The starting design was an antibody Fv modelled against an HTH arsR-type domain-containing protein.

Target: MVQFVHPARQDITLAGVLAALADPARLMIVKSLIGQKDCMSCTAAAPCPDMAKSTLSNHFRVLREAGLIHTTKQGVEHRNAVRVADINARFPGLLKTILKHADE

Starting design: VH: QVQLVQSGAEVKKPGASVKVSCKASGYNFRFGVMNWMRQAPGQGLEWMGWIDASIGITTYADKFQGRVTFTLDTSISTAYMELSRLRSDDTAVYYCARQIYDSNLNFYIDIWGQGTLVTVSS VL: DVVMTQSPLSLPVTLGQPASISCRSSQSLVDLAGDTYLHWYLQKPGQSPQLLIYELSNRFSGVPDRFSGSGSGTDFTLKISRVEAEDVGVYYCMQDFQLPYTFGQGTKLEIK

In silico complex, binder last:
């Protein structure tokens, strides 16, 4: 069984968050997860339908290890959700400000 | 219509535990955070912590660390707060309250449950 | 912890007159984008708190326009332009800028 590694809230760094969001695909993944009022599988959150599975899995790993998303196994799929409360507690206004400009 | 409906009033003896339920309706329960607050008779509001309903991770205020546990049953859209080793100064009304993003990505507590009176007396 | 201090704690008001409630935080509640993490709640007698104003000055859905919020990074004011009988209750300021979330002591508004 795959165990996902998630940093504790106090270990989430500004530099880690910014580095993880410095990729257009990862920005779109986070925006999709927040725009969906349900948790999403990796495949459902893909920024394009033709993205290779290994590339998509790596994007999710980068987001997860930065503390932006939480991933759990649910049956044969992974459920992903943005750690909104933890990011807001660490960096008030950061996520909102970044995502407001994500389409620019 | 968004609604949080809590379980009924409880009377407990010192040293016991209490478990308060908070059933959500009218929105996706897995969206956002469920906060727990309490209010002693004639006093102000005190934040006890939260559970992130999307991921199940909890945060407890230091005062309650080690005595309180927040849990979820997502199949029935219900959050629970359990407080153990009750003391007379735990007599209070206990509230659940949701915190969600709005359409402008603002994140605030908007809807409260009706409250659950827990009375601890010998 | 962010300490929230309200004044006055008791506010008798004549129907139809304005009311003003102050709240002060022990530190700034403003993020770098200028958003202020200060909220106002009303707890009517025998009821749970209800949201009036979120993020300094935004009225929540269904809240009458006689309620307004304003302030700076540490000093905040809730104003009621004309008090009505339904406005009776305890008003709380609250911050969610940092954990733990904290509330003011409350201001009890009564009709005299």
């Amino acid at each position: 069984m795959v165990q996902f590694v998630h940093p504790a809230r106090q270990d989430i760094t500004l530099a880690g968050v910014l580095a993880a969001l410095a990729d257009p695909a990862r920005l779109m993944i986070v925006k999709s997860l927040i725009g969906q009022k349900d948790c999403m599988s990796c495949t459902a959150a893909a920024p394009c339908p033709d993205m290779a599975k290994s590339t998509l899995s790596n994007h999710f790993r980068v987001l997860r290890e930065a503390g932006l998303i939480h991933t759990t196994k649910q049956g044969v799929e992974h459920r992903n959700a943005v750690r909104v409360a933890d990011i807001n507690a660490r960096f008030p206004g950061l996520l909102k400000t970044i995502l407001k400009h994500a389409d620019e | 219509q968004v609604q949080l409906v809590q379980s009924g009033a409880e009377v407990k003896k010192p040293g016991a535990s209490v478990k308060v339920s908070c059933k959500a309706s009218g929105y996706n329960f897995r969206f956002g955070v469920m906060n727990w607050m309490r209010q002693a008779p004639g006093q102000g509001l005190e934040w006890m912590g939260w559970i992130d309903a999307s991921i199940g991770i909890t945060t407890y205020a230091d005062k309650f660390q080690g005595r309180v546990t927040f849990t979820l049953d997502t199949s029935i859209s219900t959050a629970y707060m359990e407080l153990s080793r009750l003391r007379s100064d735990d007599t209070a009304v206990y509230y659940c309250a949701r915190q969600i993003y709005d359409s402008n990505l603002n994140f605030y507590i908007d809807i409260w449950g009706q409250g659950t009176l827990v009375t601890v007396s010998s | 912890d962010v300490v929230m201090t309200q004044s006055p704690l008791s506010l008798p008001v004549t129907l139809g007159q304005p009311a003003s409630i102050s709240c002060r935080s022990s530190q700034s509640l403003v993020d770098l984008a200028g958003d202020t993490y200060l909220h106002w709640y009303l707890q009517k007698p025998g009821q749970s708190p209800q949201l009036l104003i979120y993020e300094l000055s935004n009225r929540f859905s269904g809240v009458p326009d006689r309620f307004s919020g304003s302030g700076s990074g540490t000093d905040f004011t809730l104003k009621i332009s004309r008090v009505e009988a339904e406005d009776v209750g305890v008003y709380y300021c609250m911050q969610d800028f940092q954990l733990p979330y904290t509330f003011g002591q409350g201001t009890k508004l009564e009709i005299k």

Residues are numbered sequentially along each chain. Nothing was tested in the laboratory; all structures and effects on binding were computed.

Heavy CDR1 lay by the target's K37–D38 loop, and heavy CDR2 reached target H70 and A85. In heavy CDR3, Y101, L105 and F107 covered helical target residues, including I34, V84 and L99. The light chain met target A89, P92 and G93, with light D35 and E55 forming salt bridges to target K96.

Trial 1 made heavy I57→L, and the complex was predicted to be about as tight as the starting one. In CDR2, isoleucine had grazed H70 on a target strand, whereas leucine rested against it. The fuller contact brought no evident benefit, so the starting design remained the running best.

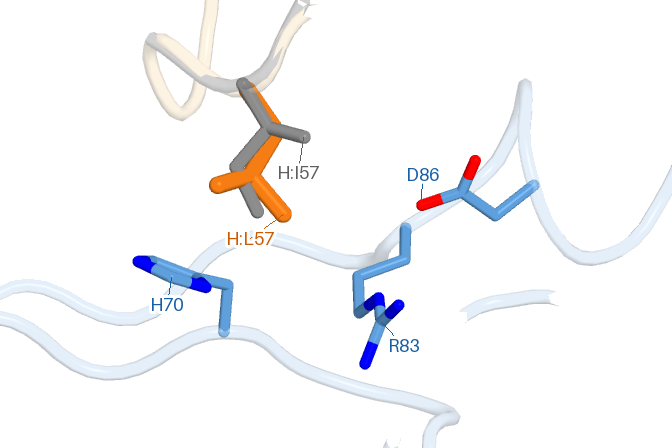
Heavy I57→L, with the old side chain gray, the new one orange, and target H70, R83 and D86 blue. These views use one predicted model apiece and draw its polar contacts as dashes; only those that persist from model to model count as bonds in the text.

In trial 2, heavy S54→D weakened the modelled interaction. The serine had only brushed target A81 and V82; aspartate lay against A81 and formed salt bridges with target K37 and R79. Heavy Y101 gained a hydrogen bond to target N88, while heavy F107 left target A85. The new pairings may not have repaid the cost of fitting a larger, charged group here.

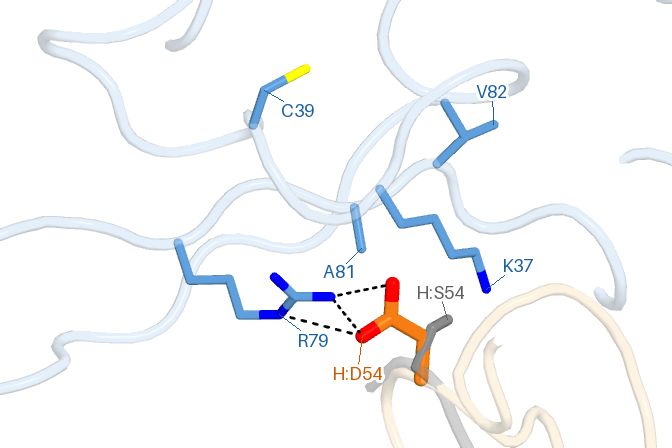
Heavy S54→D among target K37, R79, A81 and V82.

Trial 3 introduced heavy D52→M, with an estimated affinity far below that of the running best. This CDR2 aspartate had made only glancing contact with target A85, yet the variant could not be placed reliably on the target. The aspartate may have supported the shape of its own loop.

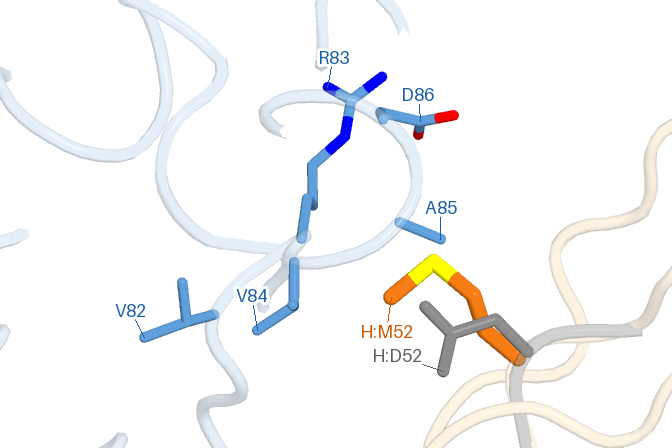
Heavy D52→M beside the target stretch from V82 to D86.

Once heavy G56→D was made in trial 4, the binder was expected to grip more tightly than the running best. Neither residue held a steady contact with the target, so direct contacts did not explain the gain. Aspartate might have restrained CDR2 or complemented the positive charge around target R79. The substitution was carried forward.

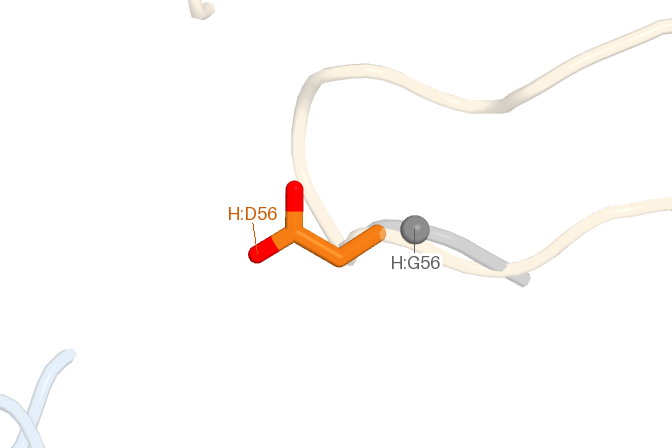
Heavy G56→D, with no target residue near enough to draw.

The binder bearing heavy F107→G, in trial 5, was predicted to engage the target about as tightly as the new running best. Removing the ring ended its packing against target V84 and A85. Among other shifts, heavy Y101 moved onto A85, while heavy L105 reached target I34 and made a backbone hydrogen bond to target N88. These neighbours may have compensated.

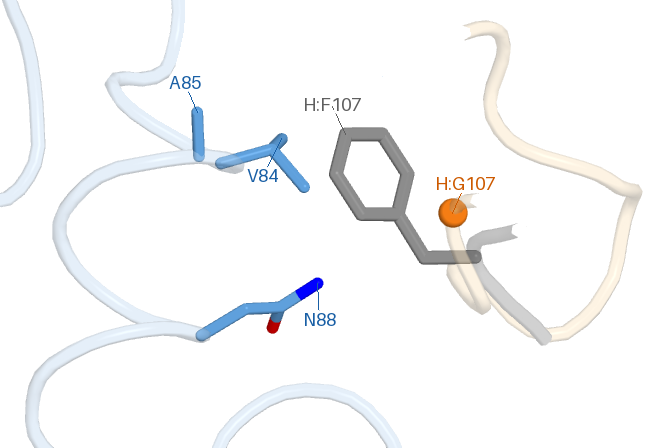
Heavy F107→G facing target V84, A85 and N88.

Trial 6 made heavy A53→T, giving a complex predicted to be looser than with the running best. Alanine had skimmed target R79; threonine found no lasting partner, and heavy Y101 lost touch with target K37. A branched side chain may have been awkward within CDR2.

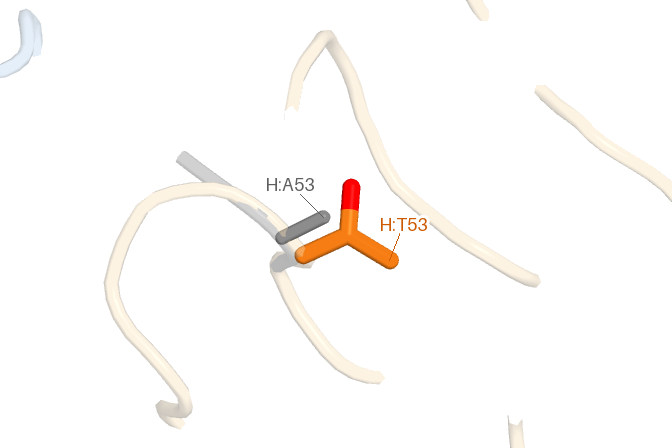
Heavy A53→T, with no target residue in drawing range.

In trial 7, heavy Y101→I preserved the computed interaction. Tyrosine had nestled against target I34, K37 and V84, while isoleucine only just reached I34 and V84. New contacts elsewhere, including a salt bridge from heavy D56 to target R79, possibly offset the lost packing. The running best kept its tyrosine.

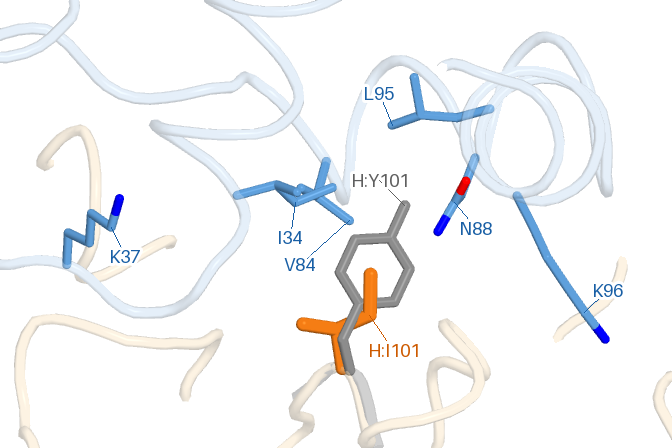
Heavy Y101→I near target I34, K37, V84 and N88.

Trial 8 introduced heavy S54→M, and the estimated affinity fell below that of the running best. In that design, the serine's backbone formed a hydrogen bond with target R79; methionine gave this up and leaned on target A81. Since charged and nonpolar replacements had both fared worse, small size seemed to matter here.

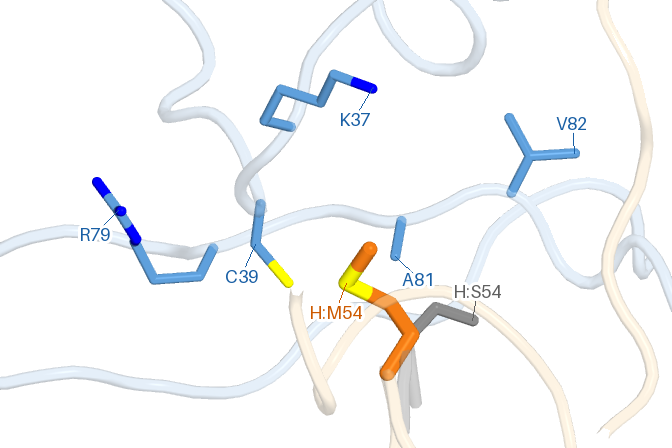
Heavy S54→M alongside target K37, R79, A81 and V82.

With heavy I55→D in trial 9, the binder was expected to grip far more loosely than the running best. Isoleucine had sat against target H70 and R83, and no dependable binding arrangement emerged with aspartate. Histidine rings and arginine stems offer surfaces for nonpolar packing, which may explain why an acid was a poor replacement even beside a positive charge.

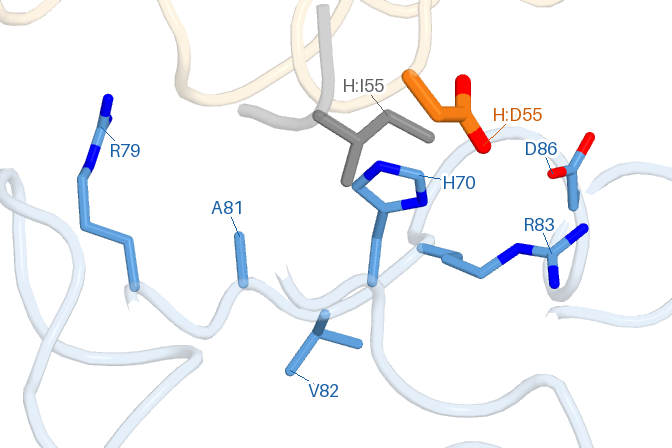
Heavy I55→D near target H70, R83 and D86.

In trial 10, the binder bearing heavy F31→Q was modelled to engage less tightly than the running best. The CDR1 ring had spanned target Q36 and K37. Glutamine retained only K37, which heavy Y101 no longer reached. A broad aromatic face probably covered this patch better than a flexible amide.

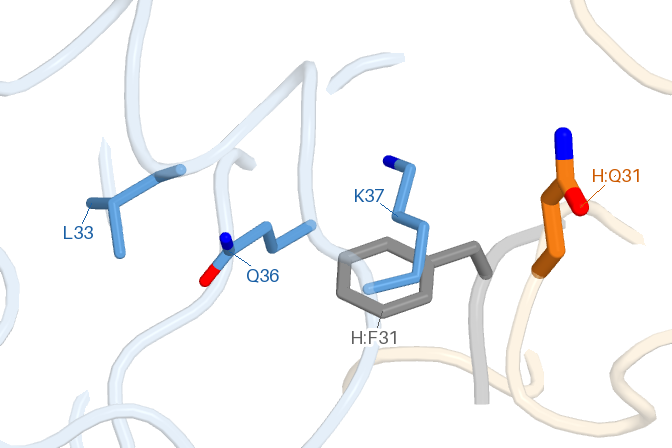
Heavy F31→Q beside target L33, Q36 and K37.

Trial 11 made heavy A53→D, and the predicted complex was far looser than with the running best. Like threonine, aspartate lacked alanine's faint contact with target R79, and heavy Y101 again left target K37, although it gained a hydrogen bond to target N88. These shifts hardly explained so large a loss. The position may have had little room, and still less tolerance for charge.

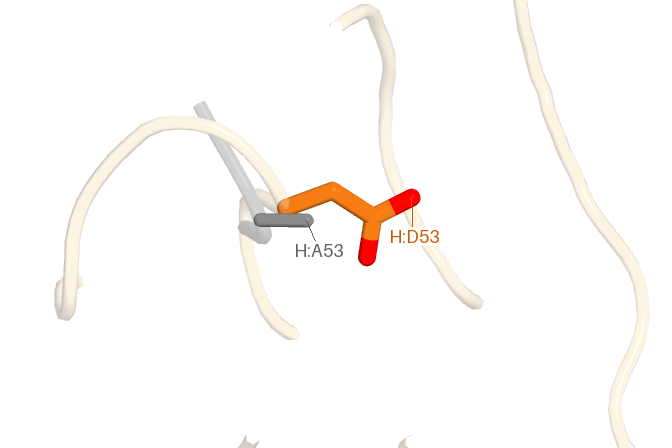
Heavy A53→D, with no target residue close enough to show.

In trial 12, light L99→N greatly weakened the modelled interaction. This CDR3 leucine had covered A89 on a target helix, whereas the variant's placement was uncertain. Asparagine is similar in size but polar, and alanine's methyl group offers it no hydrogen bond, suggesting that the hydrophobic contact mattered.

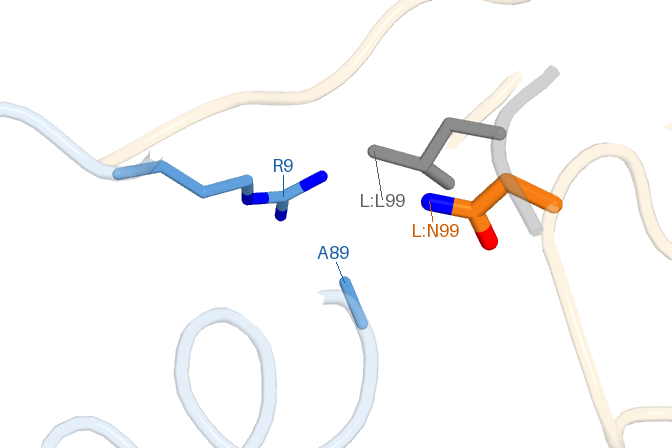
Light L99→N with target R9 and A89.

Trial 13 introduced heavy N28→I, for which affinity was estimated to be lower than for the running best. The CDR1 asparagine had hydrogen-bonded to the backbone of target C39 and touched target M40. Isoleucine kept neither contact, and heavy Y101 and L105 slipped from target K37 and L99, respectively. A polar side chain seemed better suited to this site.

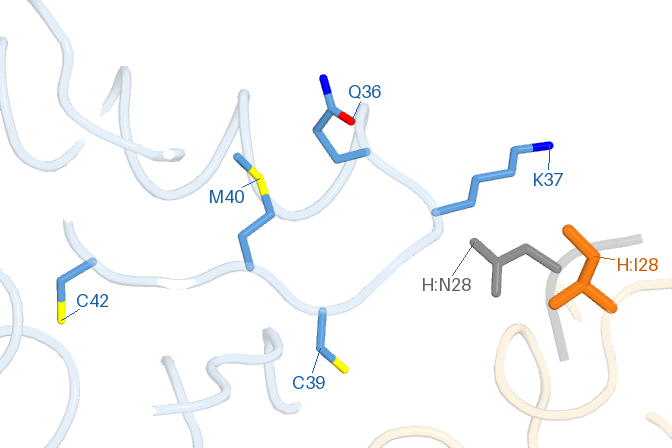
Heavy N28→I near target K37, C39 and M40.

Once heavy D52→V was made in trial 14, the expected grip was far looser than that of the running best. Aspartate had scarcely met target A85, but valine, like methionine, left the binder without a trustworthy placement. Both results pointed to a structural role for the carboxylate, though target contacts could not establish one.

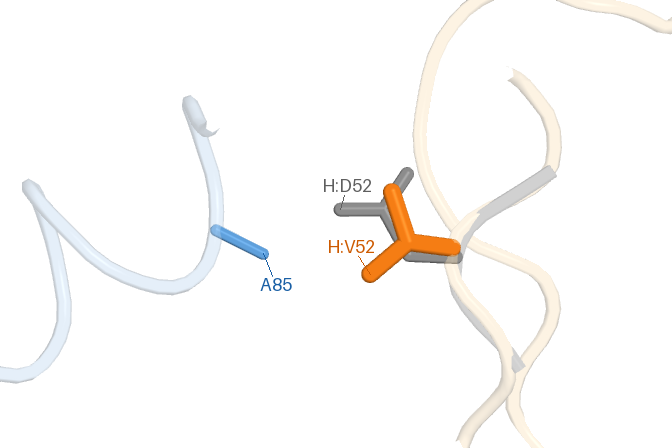
Heavy D52→V laid onto the earlier design's pose, beside target A85.

The binder bearing light Y37→Q, in trial 15, was predicted to engage more tightly than the running best. Tyrosine had rested on target P92 and hydrogen-bonded to the backbone of target G93; glutamine made no persistent contact. However, light L32, also in CDR1, now formed a backbone-to-backbone hydrogen bond with P92 and settled against target G93 and L94. Removing the ring perhaps let the loops fit together, outweighing contacts the heavy chain lost around target K37. The substitution was carried forward.

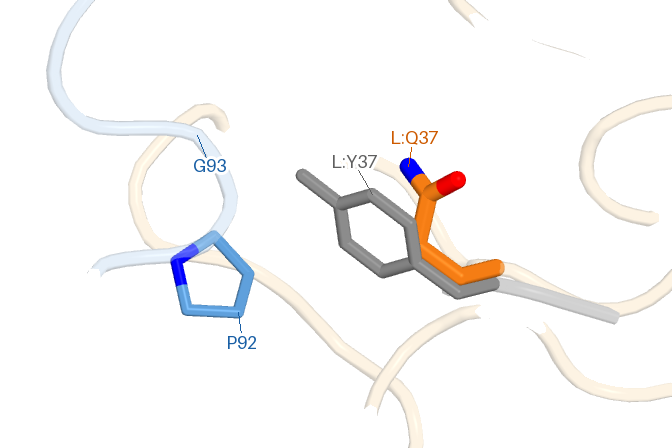
Light Y37→Q with target P92 and G93.

Trial 16 made heavy R30→K, and the complex was predicted to be about as tight as with the running best. Lysine packed against target R79 but, like arginine, placed a positive charge beside it. Nearby contacts shifted, yet any repulsion presumably remained, and the substitution was not kept.

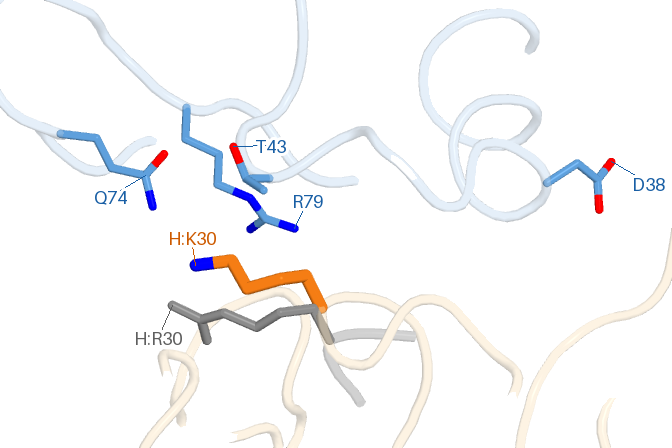
Heavy R30→K among target D38, T43, Q74 and R79.

The best design overall combined heavy G56→D with light Y37→Q and was predicted to bind far better than the start, with a confidently modelled interface.

Final design: VH: QVQLVQSGAEVKKPGASVKVSCKASGYNFRFGVMNWMRQAPGQGLEWMGWIDASIDITTYADKFQGRVTFTLDTSISTAYMELSRLRSDDTAVYYCARQIYDSNLNFYIDIWGQGTLVTVSS VL: DVVMTQSPLSLPVTLGQPASISCRSSQSLVDLAGDTQLHWYLQKPGQSPQLLIYELSNRFSGVPDRFSGSGSGTDFTLKISRVEAEDVGVYYCMQDFQLPYTFGQGTKLEIK

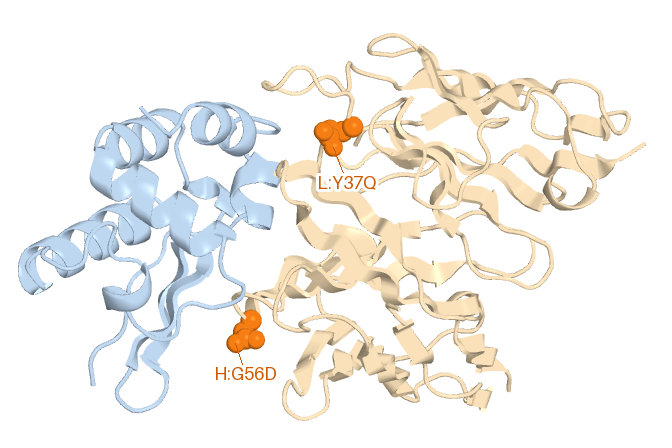
The whole final complex, with the target pale blue, the binder pale orange, and the side chains of heavy D56 and light Q37 as orange spheres.

Taken together, the predictions favored nonpolar side chains at heavy 55, against target H70 and R83, and at light 99, against target A89. Near target K37, they favored an aromatic ring at heavy 31 and a polar amide at heavy 28. Heavy CDR2 did best with aspartates at 52 and 56 and small residues at 53 and 54. Glutamine was preferred to tyrosine at light 37, with light L32 lying along target P92 to L94. Heavy L105, heavy N106 and light D35 held target K96, but were never varied.

Heavy 30, 57, 101 and 107 each tolerated the replacement tried. The changes to avoid were polar groups at heavy 31, heavy 55 or light 99, nonpolar ones at heavy 28 or 52, and added bulk or charge at heavy 53 or 54, even where new salt bridges appeared.